A tyrosine sits in a surface loop of our target, a protein-tyrosine-phosphatase from Rhodospirillales, with a second tyrosine right beside it. This pair, a histidine-bearing loop and a nearby helix make up most of the site addressed by a 64-residue helical minibinder.

Target sequence: MKKYAVLFVCTGNICRSPAADGILRHKLQAENLDPFVVTDSVGTHSYHIGEPPTRTGLKLAAKRGYDYSDLRARQLSTADFENFDLILAMDFGHLEIIQGKCPEKYQNKIGMFLYYSPLDDKEVKDPYYGGPQDYENMLDVIETGVSNLVDHLKTQINDH

Starting binder: DLDRILARIREIARADPLDPEVKRAARAFVRDELPVLERIVERGGSWDARLALHVVRHMGRYLR

The two are predicted to dock like this:
Amino acid sequence: MKKYAVLFVCTGNICRSPAADGILRHKLQAENLDPFVVTDSVGTHSYHIGEPPTRTGLKLAAKRGYDYSDLRARQLSTADFENFDLILAMDFGHLEIIQGKCPEKYQNKIGMFLYYSPLDDKEVKDPYYGGPQDYENMLDVIETGVSNLVDHLKTQINDH
Amino acid sequence: DLDRILARIREIARADPLDPEVKRAARAFVRDELPVLERIVERGGSWDARLALHVVRHMGRYLR
């Protein structure tokens, strides 16, 4: 009955984490897993609260069939550590911040988004200061990471 | 010093990240203020100082 809750974390919640959130949501729907898993995303910082994801990211994701234009940036809160089952950092800087803020009893919920991927690099690079190709590269990495994450989530749903 | 640095971070965050002048100003800001933030955090800096340090390191990593 209670859905397995996944939270993606990056700096501003306008580039990387909303893309991971939106792409996972799409993949869950495509595999009929959305009754069992809910996804959300947040930023470690408050600079973009209320903003939609970046226009470039939304445009390029739409060409791939993903729409996450409904998302608005919000900041990580202490309630998130209780309310989510899996809290995934987009890079090691985010991981450090999350670990520093997280109550000890919830530390086992925290991990790297790309831990489950075959990629050597376990970080999603931020395209914020780059152009369309940087966003395409981000989306490629996120798609790979989400594909592997879905496989992991299937095991968690059975045990959840 | 922290309040000045935080104010400047907010200005940069709201500016056009693709504007070459914004990028140039941000690179100079990172060069000048990263050592200051590192010292603040080493001396028991607040959570706000730790967050500032992370975002300034992030800027330095991606503004090449």
């Amino acid at each position: 009955m209670k859905k397995y809750a996944v939270l993606f974390v990056c700096t501003g919640n306008i580039c990387r984490s909303p893309a991971a959130d939106g792409i996972l949501r799409h993949k869950l729907q495509a595999e009929n897993l959305d009754p069992f898993v809910v996804t959300d995303s947040v930023g470690t910082h408050s600079y973009h609260i209320g903003e939609p994801p970046t226009r470039t990211g939304l445009k390029l994701a739409a060409k791939r069939g993903y729409d996450y234009s409904d998302l608005r940036a919000r900041q990580l809160s202490t309630a998130d550590f209780e309310n989510f089952d899996l809290i995934l950092a987009m890079d090691f800087g985010h991981l450090e911040i999350i670990q520093g803020k997280c109550p000890e009893k919830y530390q086992n919920k925290i991990g790297m988004f790309l831990y489950y991927s075959p990629l050597d690099d376990k970080e999603v690079k931020d395209p914020y200061y780059g152009g369309p190709q940087d966003y395409e590269n981000m989306l490629d990495v996120i798609e790979t990471g989400v594909s592997n994450l879905v496989d992991h989530l299937k095991t968690q749903i059975n045990d959840h | 010093d922290l309040d000045r640095i935080l104010a400047r971070i907010r200005e940069i965050a709201r500016a056009d990240p693709l504007d070459p002048e914004v990028k140039r100003a941000a690179r100079a800001f990172v060069r000048d203020e990263l050592p200051v933030l590192e010292r603040i955090v080493e001396r028991g800096g607040s959570w706000d100082a730790r967050l500032a340090l992370h975002v300034v390191r992030h800027m330095g990593r991606y503004l090449r």

Nothing here is measured: every structure and every effect on binding is a computed prediction. Each trial makes one or two swaps in the template, meaning the best binder so far, and is judged against it.

Trial 1 is A13L/H54R, and the predicted verdict is destabilizing for binding. In the template, Ala13 on helix 1 rests against target Tyr47 and makes a backbone hydrogen bond to target Tyr128, while binder His54 on helix 3 lies against the target's Glu96 and Ile97. The variant cannot be placed reliably on the target. Either larger side chain might crowd its site, but we cannot separate their effects.

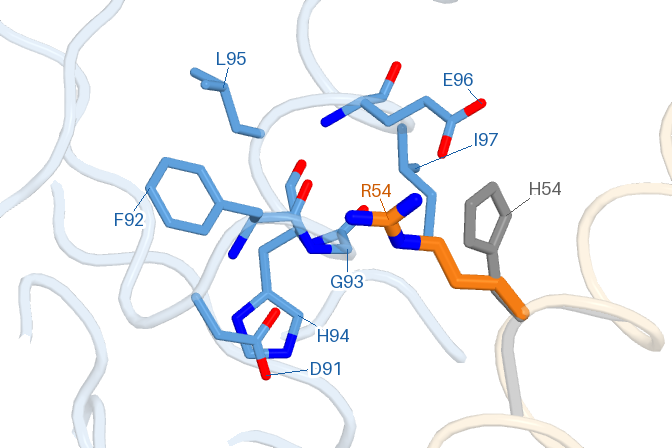
H54R laid onto the template's pose near target Glu96 and Ile97, with the old side chain gray, the new one orange and target residues blue. Throughout, dashed lines are the polar contacts of just the one model drawn; only those that persist from model to model count as bonds in the text.

As a result of A15S/R61Q in trial 2, predicted affinity is lost. The binder's loop residue Ala15 only grazes target Tyr128, whereas its Arg61 on helix 3 forms a salt bridge with target Glu123. Glutamine lacks the charge for that bridge, though with two swaps and an uncertain pose the cause remains open.

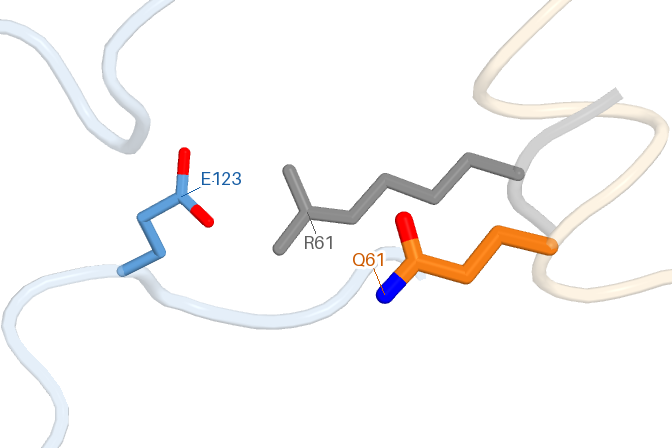
R61Q beside target Glu123.

For P17Y, trial 3, the computed call is weakened binding. Binder Pro17 sits in the loop after helix 1, nestled against target Tyr128 and Tyr129. Proline restrains a loop and offers a compact surface to aromatic rings. Tyrosine plausibly gives up both benefits, although there is no dependable pose to check.

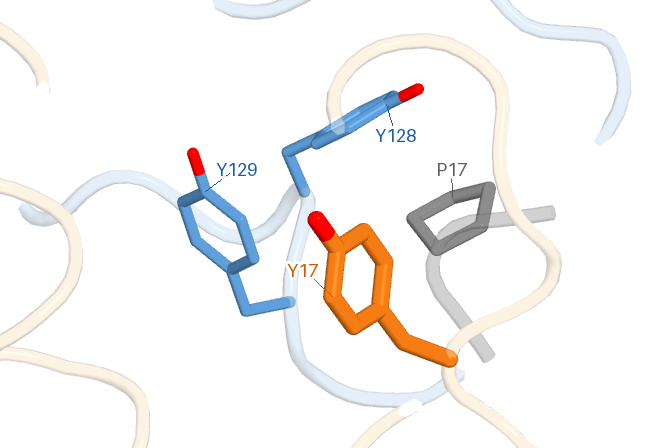
P17Y with target Tyr128 and Tyr129.

Trial 4 puts L51H on the binder, and modelled binding goes down. Leu51, on helix 3, touches target His45 and Ile97 and also makes a backbone hydrogen bond to that histidine. The variant's placement is unresolved, but a polar ring is probably a poor substitute for leucine against isoleucine.

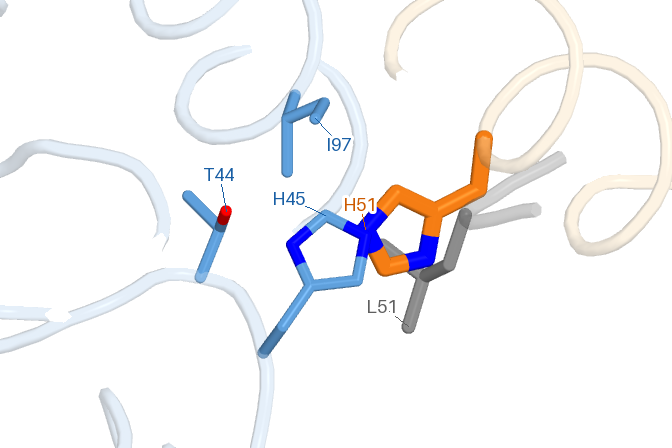
L51H among target Thr44, His45 and Ile97.

In trial 5, the affinity of L51M/Y62F is estimated to be lower than the template's. Methionine keeps binder position 51 hydrophobic but makes it more flexible. Phenylalanine removes the hydroxyl of binder Tyr62, which lies on helix 3 against target Lys125 and Asp126. Both swaps look conservative, yet together they leave no trustworthy pose, and neither can be blamed alone.

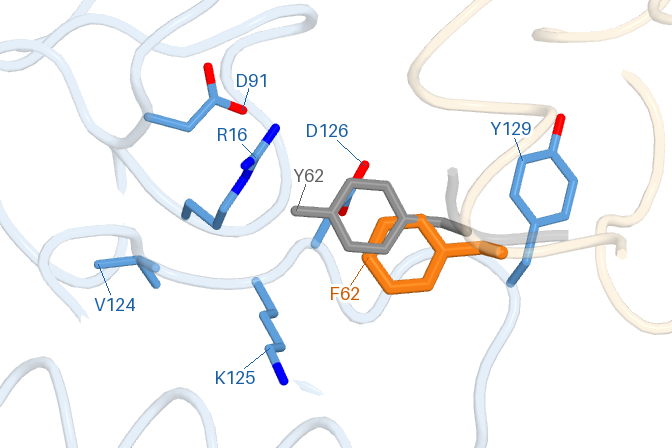
Y62F near target Lys125, Asp126 and Tyr129.

Here in trial 6, P17W/H58K lowers predicted binding. The binder again loses the proline facing the tyrosine pair, and also His58 on helix 3, which leans on target Asp126 and hydrogen bonds to it. Lysine could in principle pair with that aspartate, but the complex is too uncertain to show any such bridge.

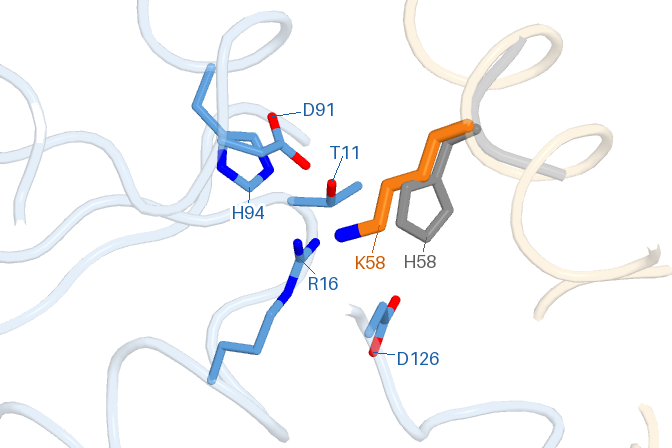
H58K laid onto the template's pose near target Arg16, Asp91 and Asp126.

Trial 7, L63F, is predicted to destabilize binding. Leu63, near the end of the binder's helix 3, sits against target Tyr129. A rigid phenyl ring may fit that space less well than a branched aliphatic chain, an inference we cannot check because the variant has no settled position.

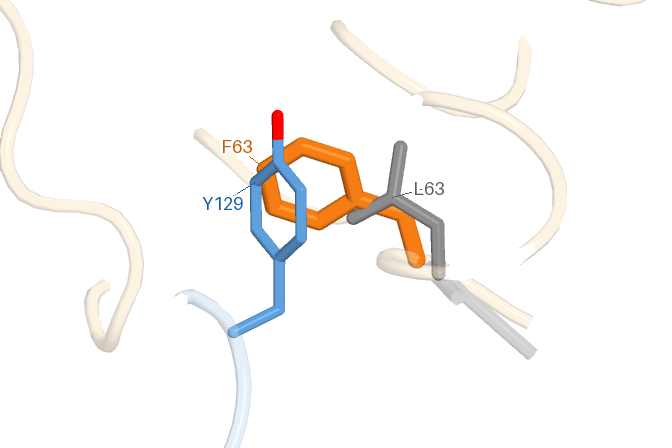
L63F next to target Tyr129.

With L51F in trial 8, the binder loses computed affinity. Leucine's contacts with target His45 and Ile97 give way to an undetermined pose. Since phenylalanine is also hydrophobic, this position seems to care about size or shape as well as polarity.

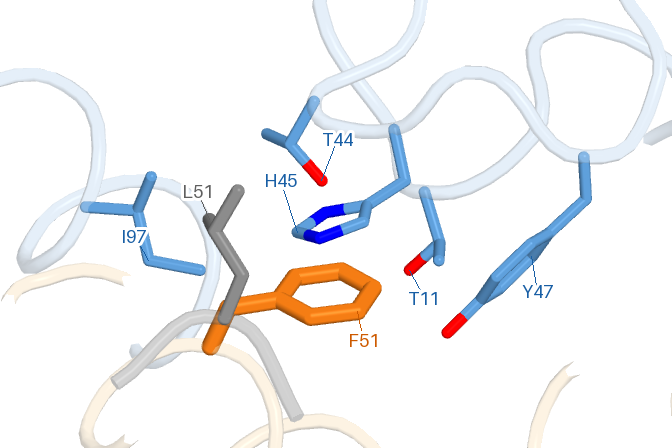
L51F with target His45, Tyr47 and Ile97.

For trial 9, I12A/H58Y, the call is that predicted binding is essentially unchanged. Binder position 12, on helix 1, stays peripheral, brushing target Tyr129 before and Tyr128 after. Binder Tyr58 reproduces both the packing and the hydrogen bond that histidine makes with target Asp126, which may explain the tolerance. Neither swap is kept, so the template is still the starting binder.

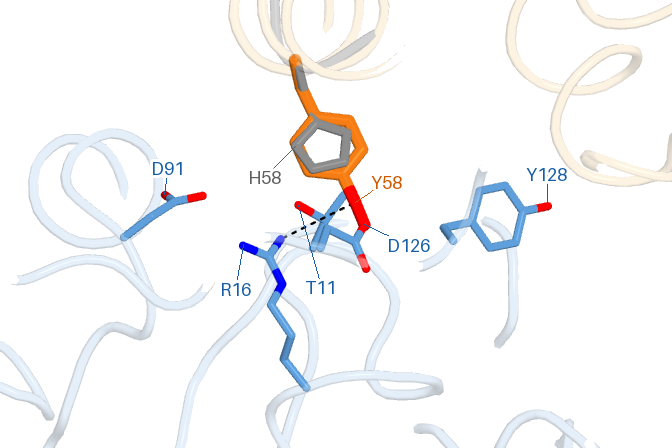
H58Y near target Arg16, Asp126 and Tyr128.

Trial 10 puts Y62I on the binder, and modelled binding goes up. Where tyrosine touches target Lys125 and Asp126, isoleucine touches Asp126 and Tyr129, so the gain may come from setting a compact hydrophobic group against an aromatic ring. Elsewhere, binder Leu18 leaves target Tyr129, binder Trp47 leaves target Gly100, and the salt bridge from binder Arg61 to target Glu123 disappears. That bridge is evidently dispensable in this setting. Y62I enters the template.

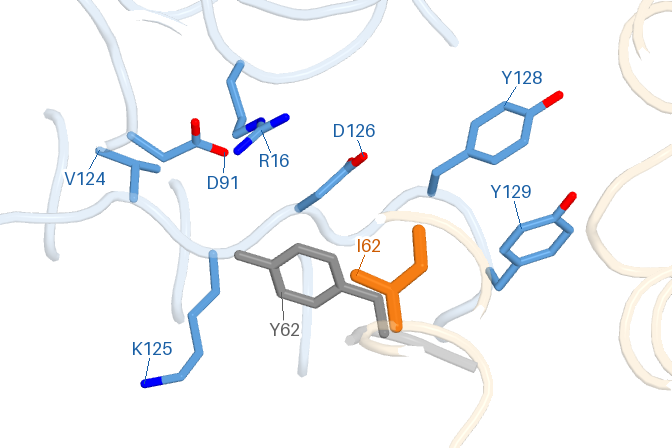
Y62I with target Lys125, Asp126 and Tyr129.

In trial 11, the affinity of A13H is estimated to be higher than the template's. The binder keeps its contact with target Tyr47 and trades the backbone hydrogen bond to target Tyr128 for packing against that residue. A modest ring touching both tyrosines appears to repay the lost bond. His13 is carried forward.

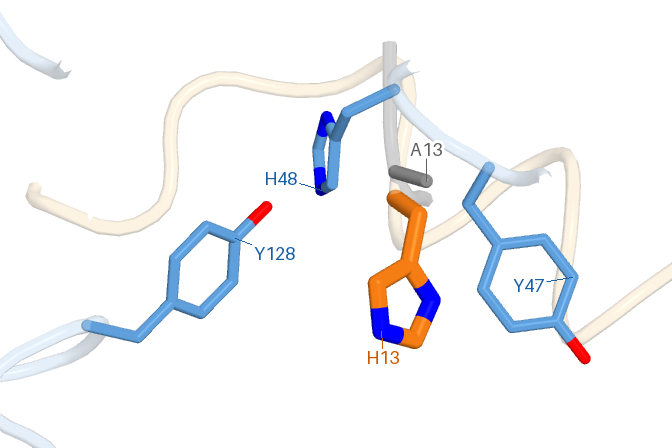
A13H among target Tyr47, His48 and Tyr128.

In trial 12, H13A/V55Y raises predicted binding. Binder position 13 returns to alanine, giving up its packing against both tyrosines and recovering the backbone hydrogen bond to target Tyr128. On helix 3, binder Tyr55 retains valine's contacts with target His45 and Tyr47 and reaches on to target Thr11. This variant differs from that of trial 10 only by V55Y and ranks above it, so the tyrosine earns credit, probably for covering more of the site. Both swaps pass into the template.

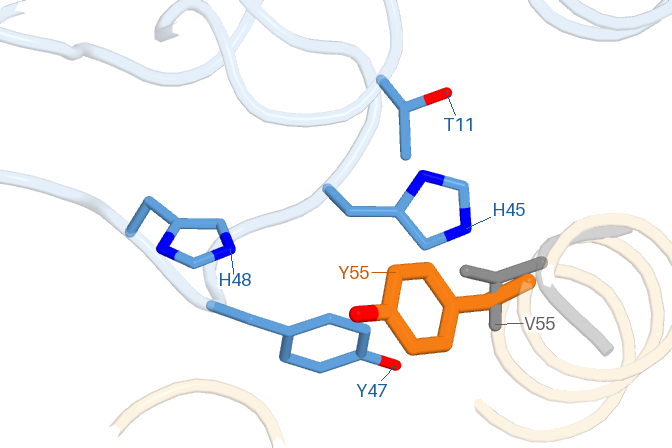
V55Y with target Thr11, His45 and Tyr47.

Trial 13 is R10L, and the computed verdict is roughly neutral for binding. At this position on the binder's helix 1, arginine and leucine both lie against target Tyr47. The contact therefore seems to need hydrocarbon surface more than charge. The template keeps Arg10.

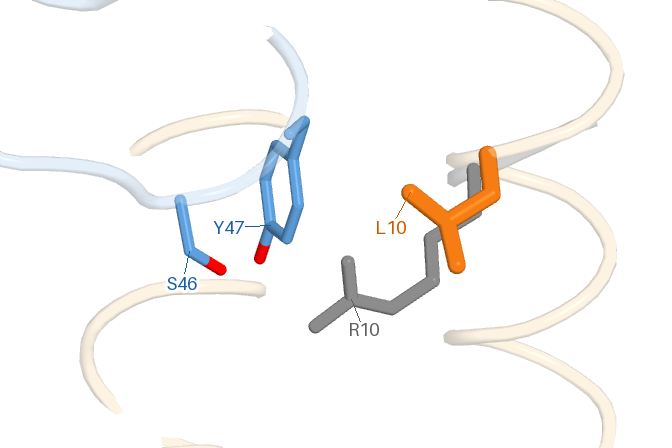
R10L beside target Ser46 and Tyr47.

As a result of P17D/L63S in trial 14, a great deal of predicted affinity is lost. Binder Pro17 and Leu63 both touch target Tyr129, and the proline also meets target Tyr128. Charged and polar replacements would strip nonpolar cover from these rings. No reliable pose emerges, and each swap's share of the loss is unknown.

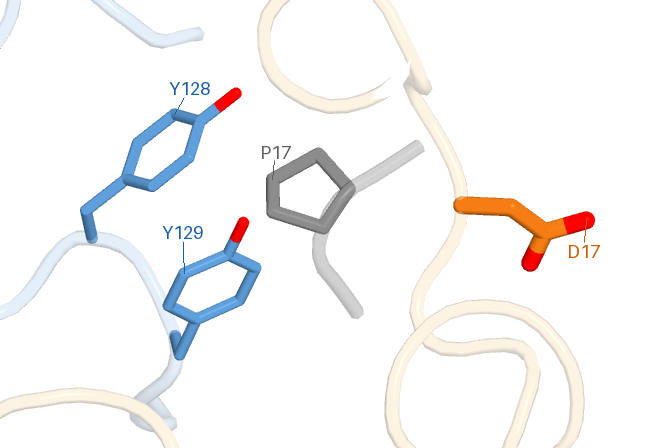
P17D laid onto the template's pose by target Tyr128 and Tyr129.

For A13Y, trial 15, the computed call is greatly weakened binding. The template's Ala13 makes its backbone hydrogen bond to target Tyr128, whereas the variant cannot be positioned with confidence. Histidine helps here in trial 11, so rings as such are not excluded. Tyrosine may simply be too long, particularly now that binder Tyr55 also occupies space beside target Tyr47.

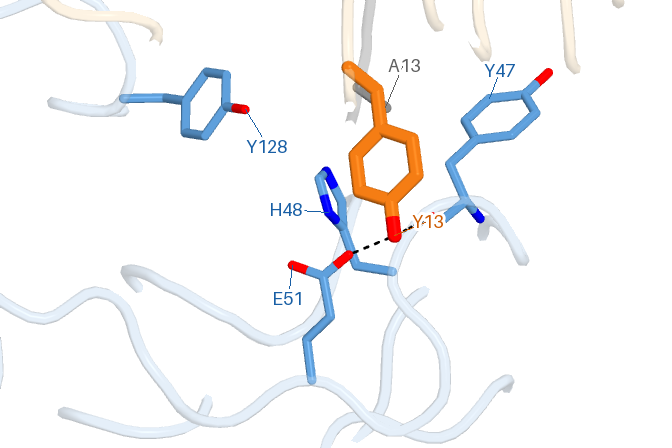
A13Y near target Tyr47, His48, Glu51 and Tyr128.

With L6E/H54A on the binder in trial 16, modelled binding goes up. Binder position 6, on helix 1, hardly meets target Tyr47 as either leucine or glutamate. At binder position 54, histidine's packing against target Ile97 dwindles to a glancing touch by alanine. These contacts do not explain the gain, and neither swap is tested alone. Both join the template.

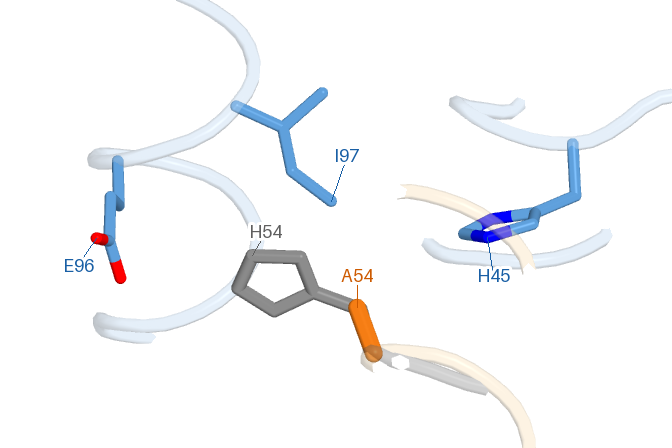
H54A with target His45, Glu96 and Ile97.

In trial 17, the affinity of K23V/Y55S is estimated to be far below the template's. Lys23, on the binder's helix 2, lies along target Tyr129 and hydrogen bonds to its backbone, while valine scarcely reaches it and has no side-chain donor. Binder Ser55 loses target Thr11 and only skims His45 and Tyr47. Shortening both side chains thus thins two separate parts of the interface, and both may contribute to the drop.

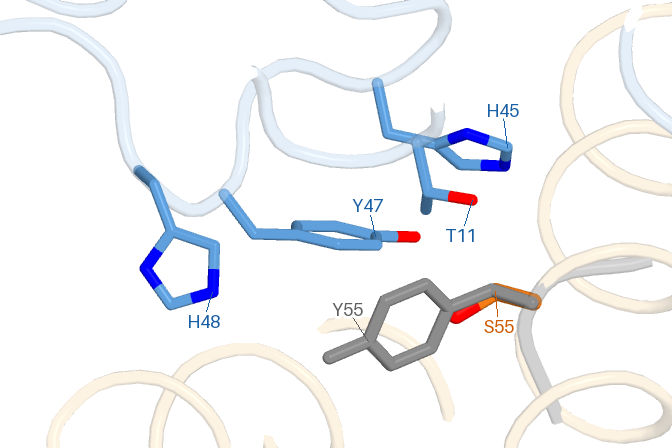
Y55S among target Thr11, His45 and Tyr47.

Here in trial 18, L51D lowers predicted binding. Binder Asp51 keeps the backbone hydrogen bond to target His45 and gains a salt bridge with target Lys101, and binder His58 picks up a contact with target Thr11. However, leucine's packing against target His45 and Ile97 is gone. The new charge pair apparently fails to repay that loss and the cost of drawing a carboxylate out of water, and the template keeps Leu51.

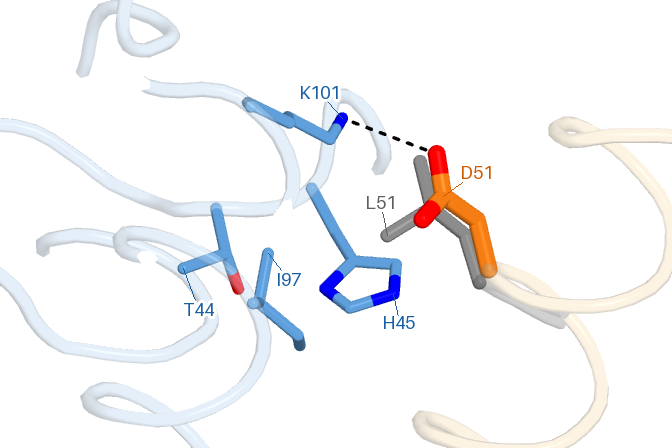
L51D with target His45, Ile97 and Lys101.

The best design overall is the template from trial 16, which carries L6E/H54A/V55Y/Y62I relative to the start. It is predicted to bind far better than the starting binder, with a confidently modelled interface.

Final binder: DLDRIEARIREIARADPLDPEVKRAARAFVRDELPVLERIVERGGSWDARLALAYVRHMGRILR

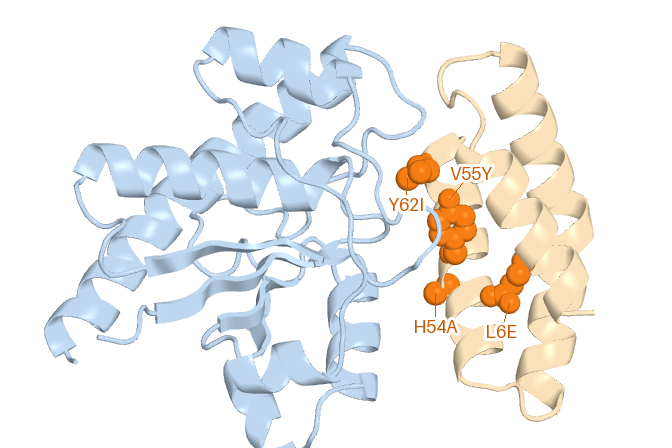
The whole final complex, with the target pale blue, the binder pale orange and the side chains that differ from the start as orange spheres.

What does this target want from a binder? Around its Tyr128 and Tyr129, the predictions favor compact nonpolar side chains, namely the binder's Pro17, Ile62 and Leu63, supported by hydrogen bonds involving binder Ala13 and Lys23. Target Asp126 suits a hydrogen-bonding ring at binder position 58, either histidine or, apparently, tyrosine.

Across the rest of the site, they favor a tyrosine at binder position 55 that spans target Thr11, His45 and Tyr47, and a leucine at binder position 51 between target His45 and Ile97. Binder Ile9 and Arg10 cover target Tyr47. The arginine also hydrogen bonds to target Ser46 in the final model, although leucine does about as well when tried. Binder Trp47, which is never varied, rests on the target helix at Ile97, Gly100 and Lys101.

The predictions disfavor tyrosine at binder positions 13 and 17, phenylalanine at 63, and histidine, phenylalanine or aspartate at 51. They also argue against making 17 and 63 polar together, or shortening 23 and 55 together. In these models, well-fitted packing against the target's rings and Ile97 appears to count for more than a salt bridge.